# Antibody design against a WXG100 family protein

The target is a WXG100 family type VII secretion target from Gammaproteobacteria, possibly a single domain of it. The site is a helical surface running from R42 to Y86, with charged, polar and hydrophobic side chains.

Target sequence: MNKLNNITLTEYDFRQLNLMKETLGAYVENKIPLNVLIDRLRDLLDCLQDVNNEWKEQFYEHWLSLEQVYAVALDRNEPQSQYESYINDSVKGMDSLLGL

Starting antibody Fv: VH: EVQLQESGPSLVKPSQTLSLTCSVTGDSVTSDNWSWIRKFPGNKLEYMGYIFLSGLTKYHPSLKSRISITRDTSKNQYYLQLNSVTTEDTATYYCASIFSGVWGAGTTVTVSS VL: DIVLTQSPATLSVTPGDSVSLSCRASQSVSKYLHWYQQKSHESPRLLIKYASNRASGIPSRFSGSGSGTDFTLSINSVETEDFGMYFCQQLYGGTFTFGGGTKLEIK

Backbone model:
């Protein structure tokens, strides 16, 4: 796993990564819905400048897994609660990558 | 290193079910995201569907009614089942990782009477 | 479905020439586009990840550029082993569609 703990971050990227962590936390605390989490995290990820490519690729894979769960639930007209284990797996993967 | 190998019949009759196996070595089938892709005569590639690390499956809408992708952790394999095949399903079938770009060698399946 | 249109369909060159292959998406796919090479009787080989990131072990003569809807694969000084099919694939969403391919052939 490629972690951020051992990487010198620009002040900009540090703030972006903290916003990503805060956004993920807000979802876990039920302060934002899943679709808002998905949209905000992609926007923040796309704004990162000097974070290494391997880290960004790993984060995108977890993010896309989460987005695809959301899309599948919508396509099948099923409640999000039926997919909670898939959602939690993706959230855990992203939280681990953000471990500052 | 991760290696993928397709196996199954090379000839299937119309209306039957095509069943293919992808054997995974060098990684666990539950440690990555896997797909089935086919290449038609004329070099057109079609992404058929996938199974994510979590076990979630998603299928191409045109195949949704007749495709199934499953996995077996004890055999370290994942599978394609395609029901009610026609001659238009004649193709080379590949298993592949979604993101890491590892593909099997491919297996050619002909659908003919 | 996001349609990827590759051009030209065929590109005939002499070893040593430099070439550019185009992939156009019907809607923005941001940077989430991969390039593959497939030689006759071989499985596809990943060349470029995420528009511009060269995959491990890929020679530096291969490079990718673009974002949104317009993407380019560049090969600087084509070598004889480079002849074959080239495909783009989007991983932005949906069914992760492929382009129709560009055949790079010897002149």
């Amino acid at each position: 796993m490629n972690k951020l703990n051992n990487i010198t971050l620009t002040e900009y990227d540090f703030r972006q990564l903290n916003l990503m962590k805060e956004t993920l936390g807000a979802y876990v605390e039920n302060k934002i819905p899943l679709n808002v989490l998905i949209d905000r995290l992609r926007d923040l990820l796309d704004c990162l400048q000097d974070v290494n490519n391997e880290w960004k690729e790993q984060f995108y894979e977890h993010w896309l897994s989460l987005e695809q769960v959301y899309a599948v639930a919508l396509d099948r007209n099923e409640p999000q609660s039926q997919y909670e284990s898939y959602i939690n797996d993706s959230v855990k993967g992203m939280d681990s990558l953000l471990g500052l | 290193e991760v290696q993928l190998q397709e196996s199954g019949p090379s000839l299937v009759k119309p209306s039957q079910t095509l069943s293919l196996t992808c054997s995974v070595t060098g990684d666990s089938v539950t440690s990555d995201n896997w797909s089935w892709i086919r290449k038609f005569p004329g070099n057109k590639l079609e992404y058929m569907g996938y199974i994510f690390l979590s076990g979630l499956t998603k299928y191409h809408p045109s195949l949704k009614s007749r495709i199934s992708i499953t996995r077996d952790t004890s055999k370290n394999q994942y599978y394609l089942q395609l029901n009610s095949v026609t001659t238009e399903d004649t193709a080379t079938y590949y298993c592949a990782s979604i993101f890491s770009g590892v593909w099997g060698a491919g297996t050619t399946v002909t659908v003919s009477s | 479905d996001i349609v990827l249109t590759q051009s030209p369909a065929t590109l005939s060159v002499t070893p040593g020439d430099s070439v550019s292959l185009s992939c156009r998406a019907s809607q923005s796919v941001s940077k989430y586009l991969h390039w593959y090479q497939q030689k006759s009787h071989e499985s596809p080989r990943l060349l470029i990840k995420y528009a511009s990131n060269r995959a491990s072990g890929i020679p530096s003569r291969f490079s990718g550029s673009g974002s949104g809807t317009d993407f380019t694969l560049s090969i600087n000084s084509v070598e004889t082993e480079d002849f074959g099919m080239y495909f783009c694939q989007q991983l932005y969403g949906g069914t992760f569609t492929f382009g129709g391919g560009t055949k790079l052939e010897i002149k």

Antibody residues carry H: for the heavy chain or L: for the light chain, and unprefixed residues are the target's. Numbering is sequential along each chain. All structures and outcomes here are computed predictions, untested by experiment. Each round modifies the running best and is compared with it.

1. H:L56Y with L:Y92F is predicted to weaken binding sharply, and the start remains the running best. In CDR-H2, leucine touches Q68, V69, V72, Y83 and Y86, whereas tyrosine loses Q68 and V72. H:K58 also lets go of both. In CDR-L3, phenylalanine stays against R42 and adds a backbone hydrogen bond to Y60, but lacks the hydroxyl that bonds to R42. Either swap could be responsible.

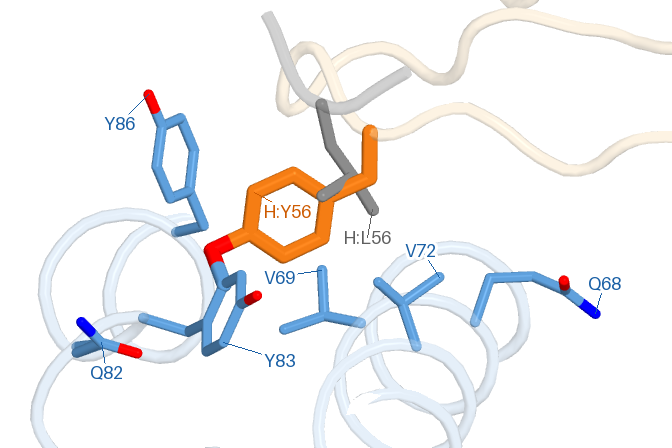
H:L56Y near Q68, V69, V72, Y83 and Y86, with the old side chain gray, the new one orange and target residues blue. Only one of the repeated predictions is pictured each time, with dashes for its possible hydrogen bonds; some don't hold up in repeat predictions, and the text doesn't count them.

2. H:S54E with L:Y32L is predicted to strengthen binding and becomes the running best. The CDR-H2 glutamate rests against Y86, as serine does. In CDR-L1, leucine gives up tyrosine's hydrogen bond to D46 but keeps Y60 and reaches W63, a plausible fit between aromatic rings. The pose shifts: H:N33 replaces H:Y50 as a hydrogen-bond partner of Q68, and H:F52 moves from S65 onto V69 and V72. This round cannot separate the two swaps.

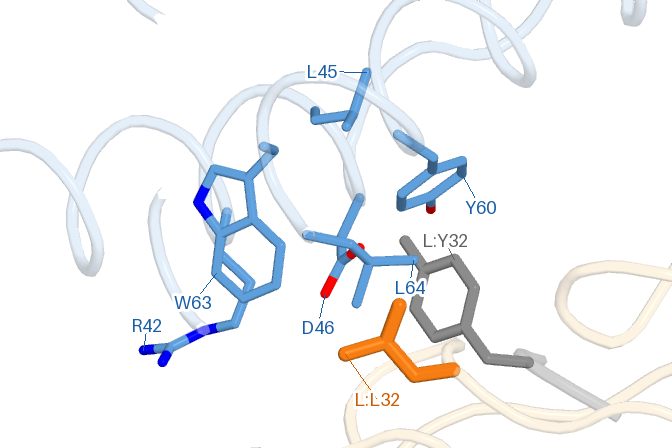
L:Y32L among R42, D46, Y60 and W63.

3. H:K58L is predicted to boost binding and is carried forward. Lysine at this CDR-H2 position touches only V72, while leucine covers A71, V72 and D75. A branched hydrocarbon probably suits the small nonpolar patch at A71 and V72 better than a charged chain. The gain comes despite L:K31 losing a hydrogen bond to the D46 backbone.

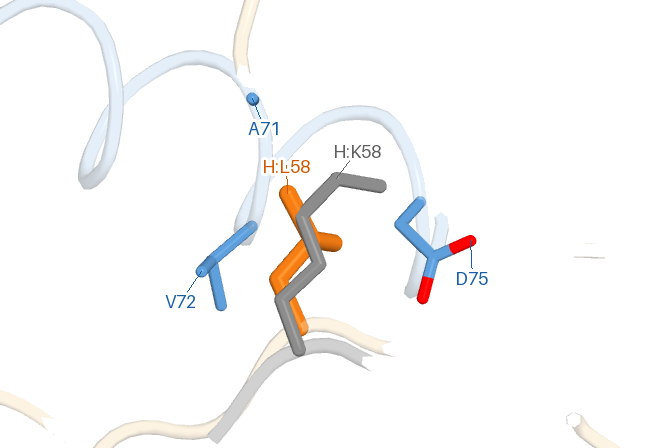
H:K58L beside A71, V72 and D75.

4. For H:F52N with L:S30I, the predicted effect is strongly negative, and both are dropped. The complex cannot be placed reliably, so the new contacts are unknown. The swaps remove a CDR-H2 ring lying over Q68, V69 and V72, and a CDR-L1 hydroxyl bonded to D46. Either loss could matter.

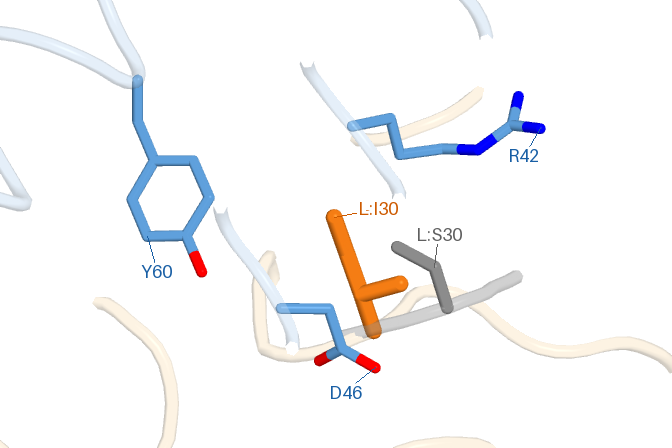
L:S30I near R42, D46 and Y60.

5. H:N33L with H:L58H is predicted to diminish binding greatly, leaving the running best unchanged. Leucine in CDR-H1 cannot make asparagine's hydrogen bond to Q68 and only grazes it. Histidine retains V72 but loses A71 and D75. H:F52 also leaves Q68, V69 and V72 for S65. H:Y50 regains its bond to Q68, which apparently does not make up for the lost hydrophobic cover.

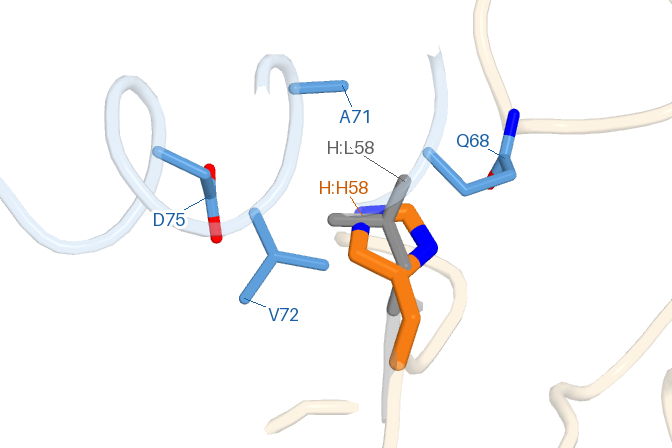
H:L58H near Q68, A71, V72 and D75.

6. The predicted effect of H:I98T with L:S30N is positive, and the pair enters the running best. Neither isoleucine nor threonine at H:98, in CDR-H3, has a lasting target contact. At L:30, asparagine keeps serine's contact with R42 and bond to D46, and adds a hydrogen bond to D43. Its neighbor L:K31 gains hydrogen bonds with D46. The longer, neutral amide seems well matched to these mixed charges, though an indirect contribution from H:T98 remains possible.

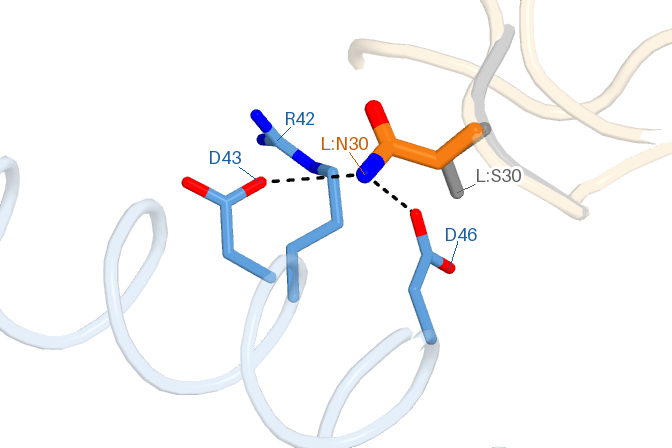
L:S30N beside R42, D43 and D46.

7. L:Y50V with L:Y92H is predicted to weaken binding substantially and is not kept. The CDR-L2 tyrosine spans E57, Y60 and L64, while the smaller valine reaches only Y60. Histidine at L:92 loses the hydrogen bond to R42 and merely brushes R42 and E67. Both swaps shorten the side chain, so lost reach is a likely cause.

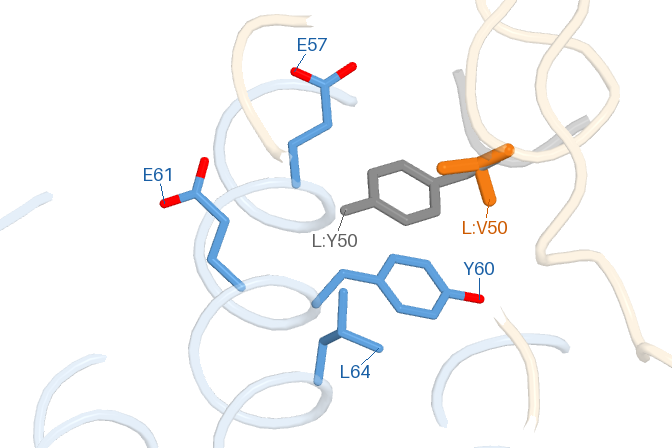
L:Y50V near E57, Y60, E61 and L64.

8. L:Y50F is predicted to diminish binding sharply, so tyrosine stays. Phenylalanine touches the same E57, Y60 and L64, and L:N53 even gains a hydrogen bond to the target's N53. The contacts do not explain the drop. The hydroxyl may suit the acidic surroundings, but it shows no hydrogen bond to the target.

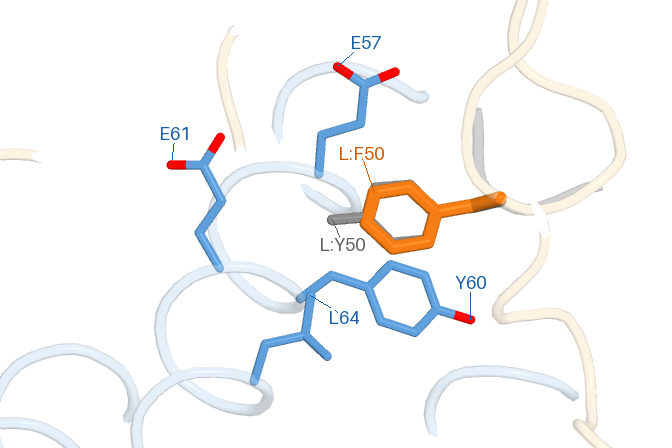
L:Y50F near E57, Y60, E61 and L64.

9. L:L32Y, a reversion, has a large negative predicted effect and is discarded. Tyrosine recovers its hydrogen bond to D46 and keeps Y60, but loses leucine's contacts with R42 and W63. The heavy chain also slips toward its starting arrangement, with H:N33 releasing Q68 and H:F52 leaving V72. This single swap supports leucine's part in round 2 and suggests that L:32 influences how both chains sit.

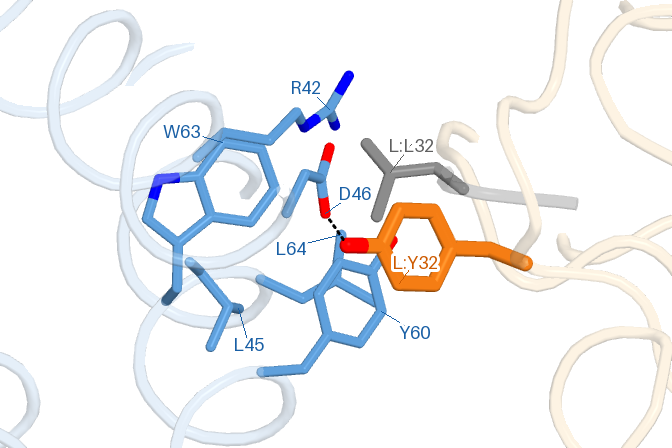
L:L32Y among R42, D46, Y60 and W63.

10. With H:L58Y and L:N30K, binding is predicted to weaken considerably, and the running best stands. Tyrosine touches A71, V72 and D75, just as leucine does. Lysine forms a salt bridge with D43 but leaves D46, and L:K31 loses its hydrogen bonds there too. One salt bridge may be a poor trade for that network, although the bulkier ring at H:58 could also contribute.

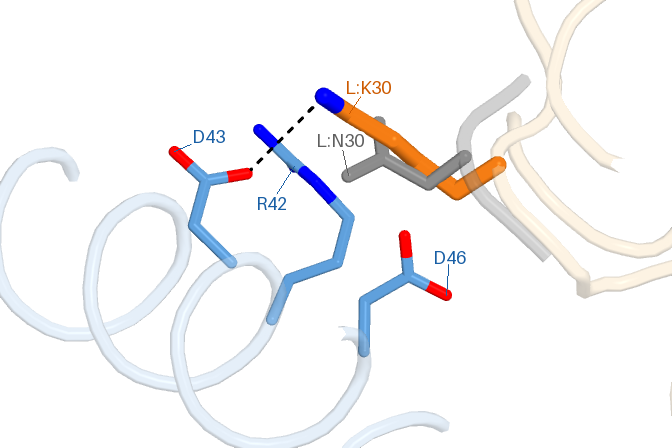
L:N30K beside R42, D43 and D46.

11. L:G93I is predicted to weaken binding greatly and is set aside. The CDR-L3 glycine hydrogen-bonds to E67 through its backbone, whereas isoleucine loses that bond and makes only glancing contact. A bulky, branched side chain may prevent the backbone shape or close approach that glycine allows.

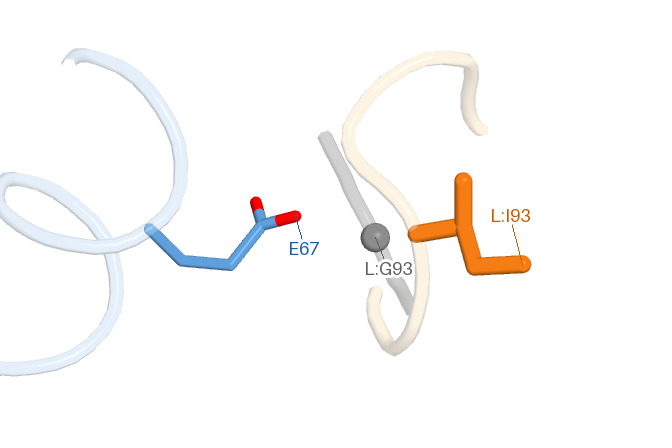
L:G93I next to E67.

12. For H:F99K with L:N53V, the prediction is strongly negative, and neither is retained. The CDR-H3 phenylalanine lies against E61 and L64. Lysine loses L64 and hardly meets E61, forming no salt bridge despite the opposite charge. Valine in CDR-L2 preserves contact with the target's N53, while L:K31 loses its bonds to D46. The missing ring is the likelier cause, but it is not tested alone.

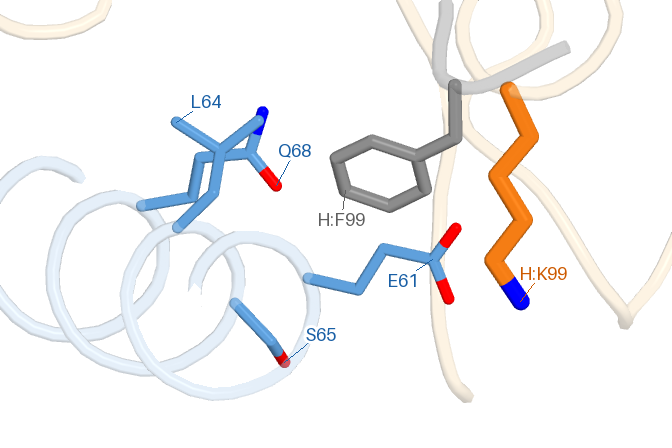
H:F99K near E61, L64, S65 and Q68.

13. L:N30S with L:L32Y is predicted to diminish binding markedly, so the running best holds. Both restored residues hydrogen-bond to D46, but serine loses D43 and R42, and tyrosine loses W63. Farther away, H:L58 leaves A71 and D75, and H:T57 loses a hydrogen bond to R76. The result agrees with round 9 and says little about serine itself.

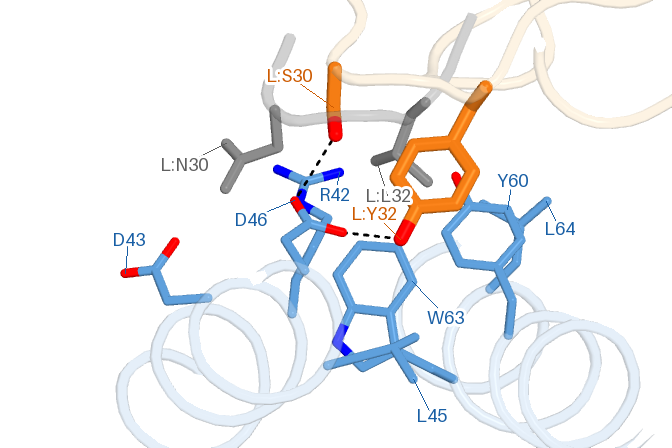
L:L32Y and L:N30S near R42, D43, D46, Y60 and W63.

14. L:L32D with L:Y92D is predicted to weaken binding severely and is rejected. No dependable arrangement of the complex emerges. The swaps remove leucine's contacts with R42, Y60 and W63 and tyrosine's hold on R42. Although aspartate could in principle pair with arginine, short charged groups probably fit poorly beside the aromatic rings and the nearby acids.

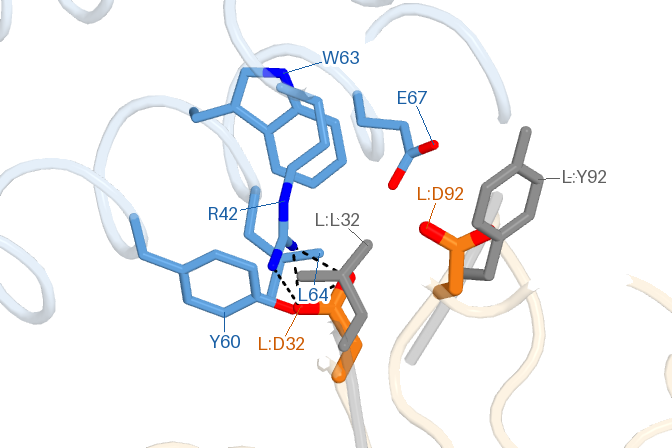
L:L32D and L:Y92D near R42, Y60, W63 and E67.

15. The predicted effect of L:N30D with L:Y50R is heavily negative, and both are dropped. Each makes a salt bridge, aspartate with R42 and arginine with E57. However, aspartate sits close to the like-charged D43 and loses asparagine's hydrogen bonds, while L:K31 disengages from D46. Arginine keeps Y60 but loses L64. The new charge pairs seem not to repay these losses.

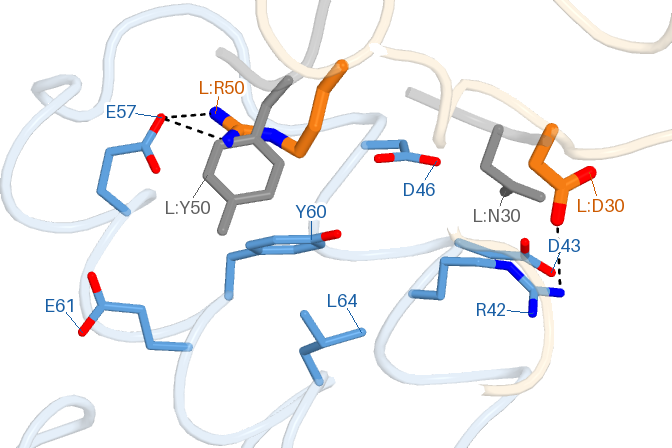
L:N30D and L:Y50R near R42, D43, D46, E57, Y60 and L64.

16. H:L58R with L:N30S is predicted to weaken binding, and the running best is unchanged. Arginine keeps A71 and V72 and forms a salt bridge with D75, but the framework residue H:K64 loses its own salt bridge and hydrogen bond there. The new pairing thus appears only to replace an existing one. Serine retains R42 and the bond to D46 but loses D43, so either swap may carry the cost.

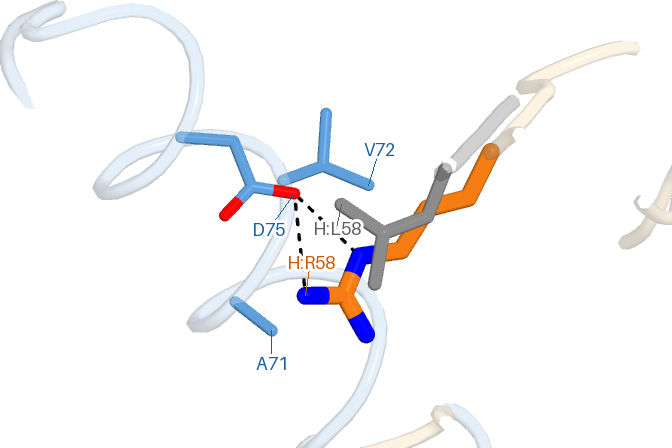
H:L58R beside A71, V72 and D75.

17. H:F52T with L:N30L is predicted to diminish binding drastically and is not adopted. The binder's position is too uncertain to assign contacts. As in round 4, a small polar residue replaces the ring over V69 and V72, while a hydrocarbon replaces a hydrogen-bonding group beside D46. The two changes again occur together, so their shares remain unknown.

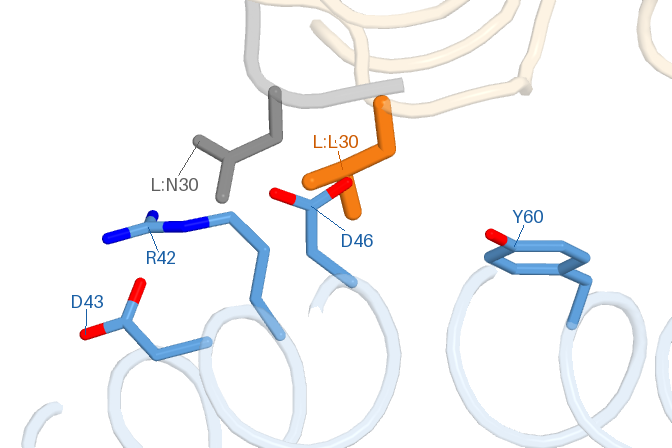
L:N30L near R42, D43, D46 and Y60.

The overall best is the design from round 6, carrying H:S54E, H:K58L, H:I98T, L:S30N and L:Y32L. It is predicted to bind far more strongly than the start, and its interface is modelled with confidence.

Final sequence: VH: EVQLQESGPSLVKPSQTLSLTCSVTGDSVTSDNWSWIRKFPGNKLEYMGYIFLEGLTLYHPSLKSRISITRDTSKNQYYLQLNSVTTEDTATYYCASTFSGVWGAGTTVTVSS VL: DIVLTQSPATLSVTPGDSVSLSCRASQSVNKLLHWYQQKSHESPRLLIKYASNRASGIPSRFSGSGSGTDFTLSINSVETEDFGMYFCQQLYGGTFTFGGGTKLEIK

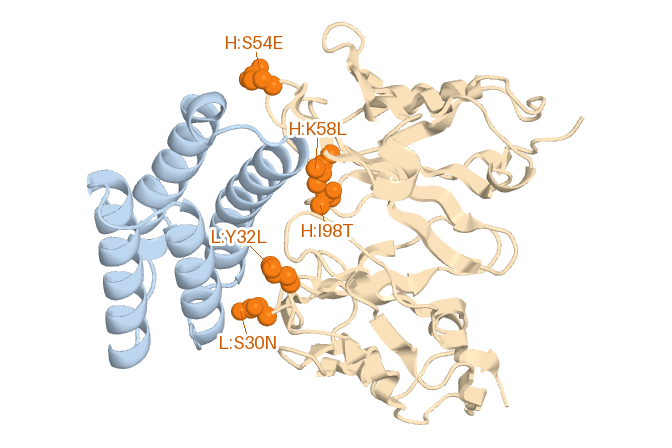
The final complex, with the target pale blue, the binder pale orange and side chains that differ from the start as orange spheres.

The predictions favor a binder that covers the target's hydrophobic patches and meets its charged edge with neutral hydrogen-bonding groups. Single swaps give the clearest support: leucine over tyrosine at L:32, against Y60 and W63; leucine over lysine at H:58, on A71 and V72; tyrosine over phenylalanine at L:50, across E57, Y60 and L64; and glycine over isoleucine at L:93, beside E67.

Paired swaps suggest, less firmly, keeping phenylalanine at H:52 over V69 and V72 and at H:99 over L64, and leucine at H:56 against Y83 and Y86. They also favor asparagine at L:30 for D43 and D46, asparagine at H:33 for Q68, and tyrosine at L:92 for R42. The separate value of H:E54 and H:T98 is unresolved.

The predictions argue against shrinking the contacting rings, putting a hydrocarbon at L:30, or trading existing contacts for charge pairs. The best design has salt bridges from L:K49 to E57 and H:K64 to D75, but every variant whose swapped residue forms a new one is predicted to bind more weakly.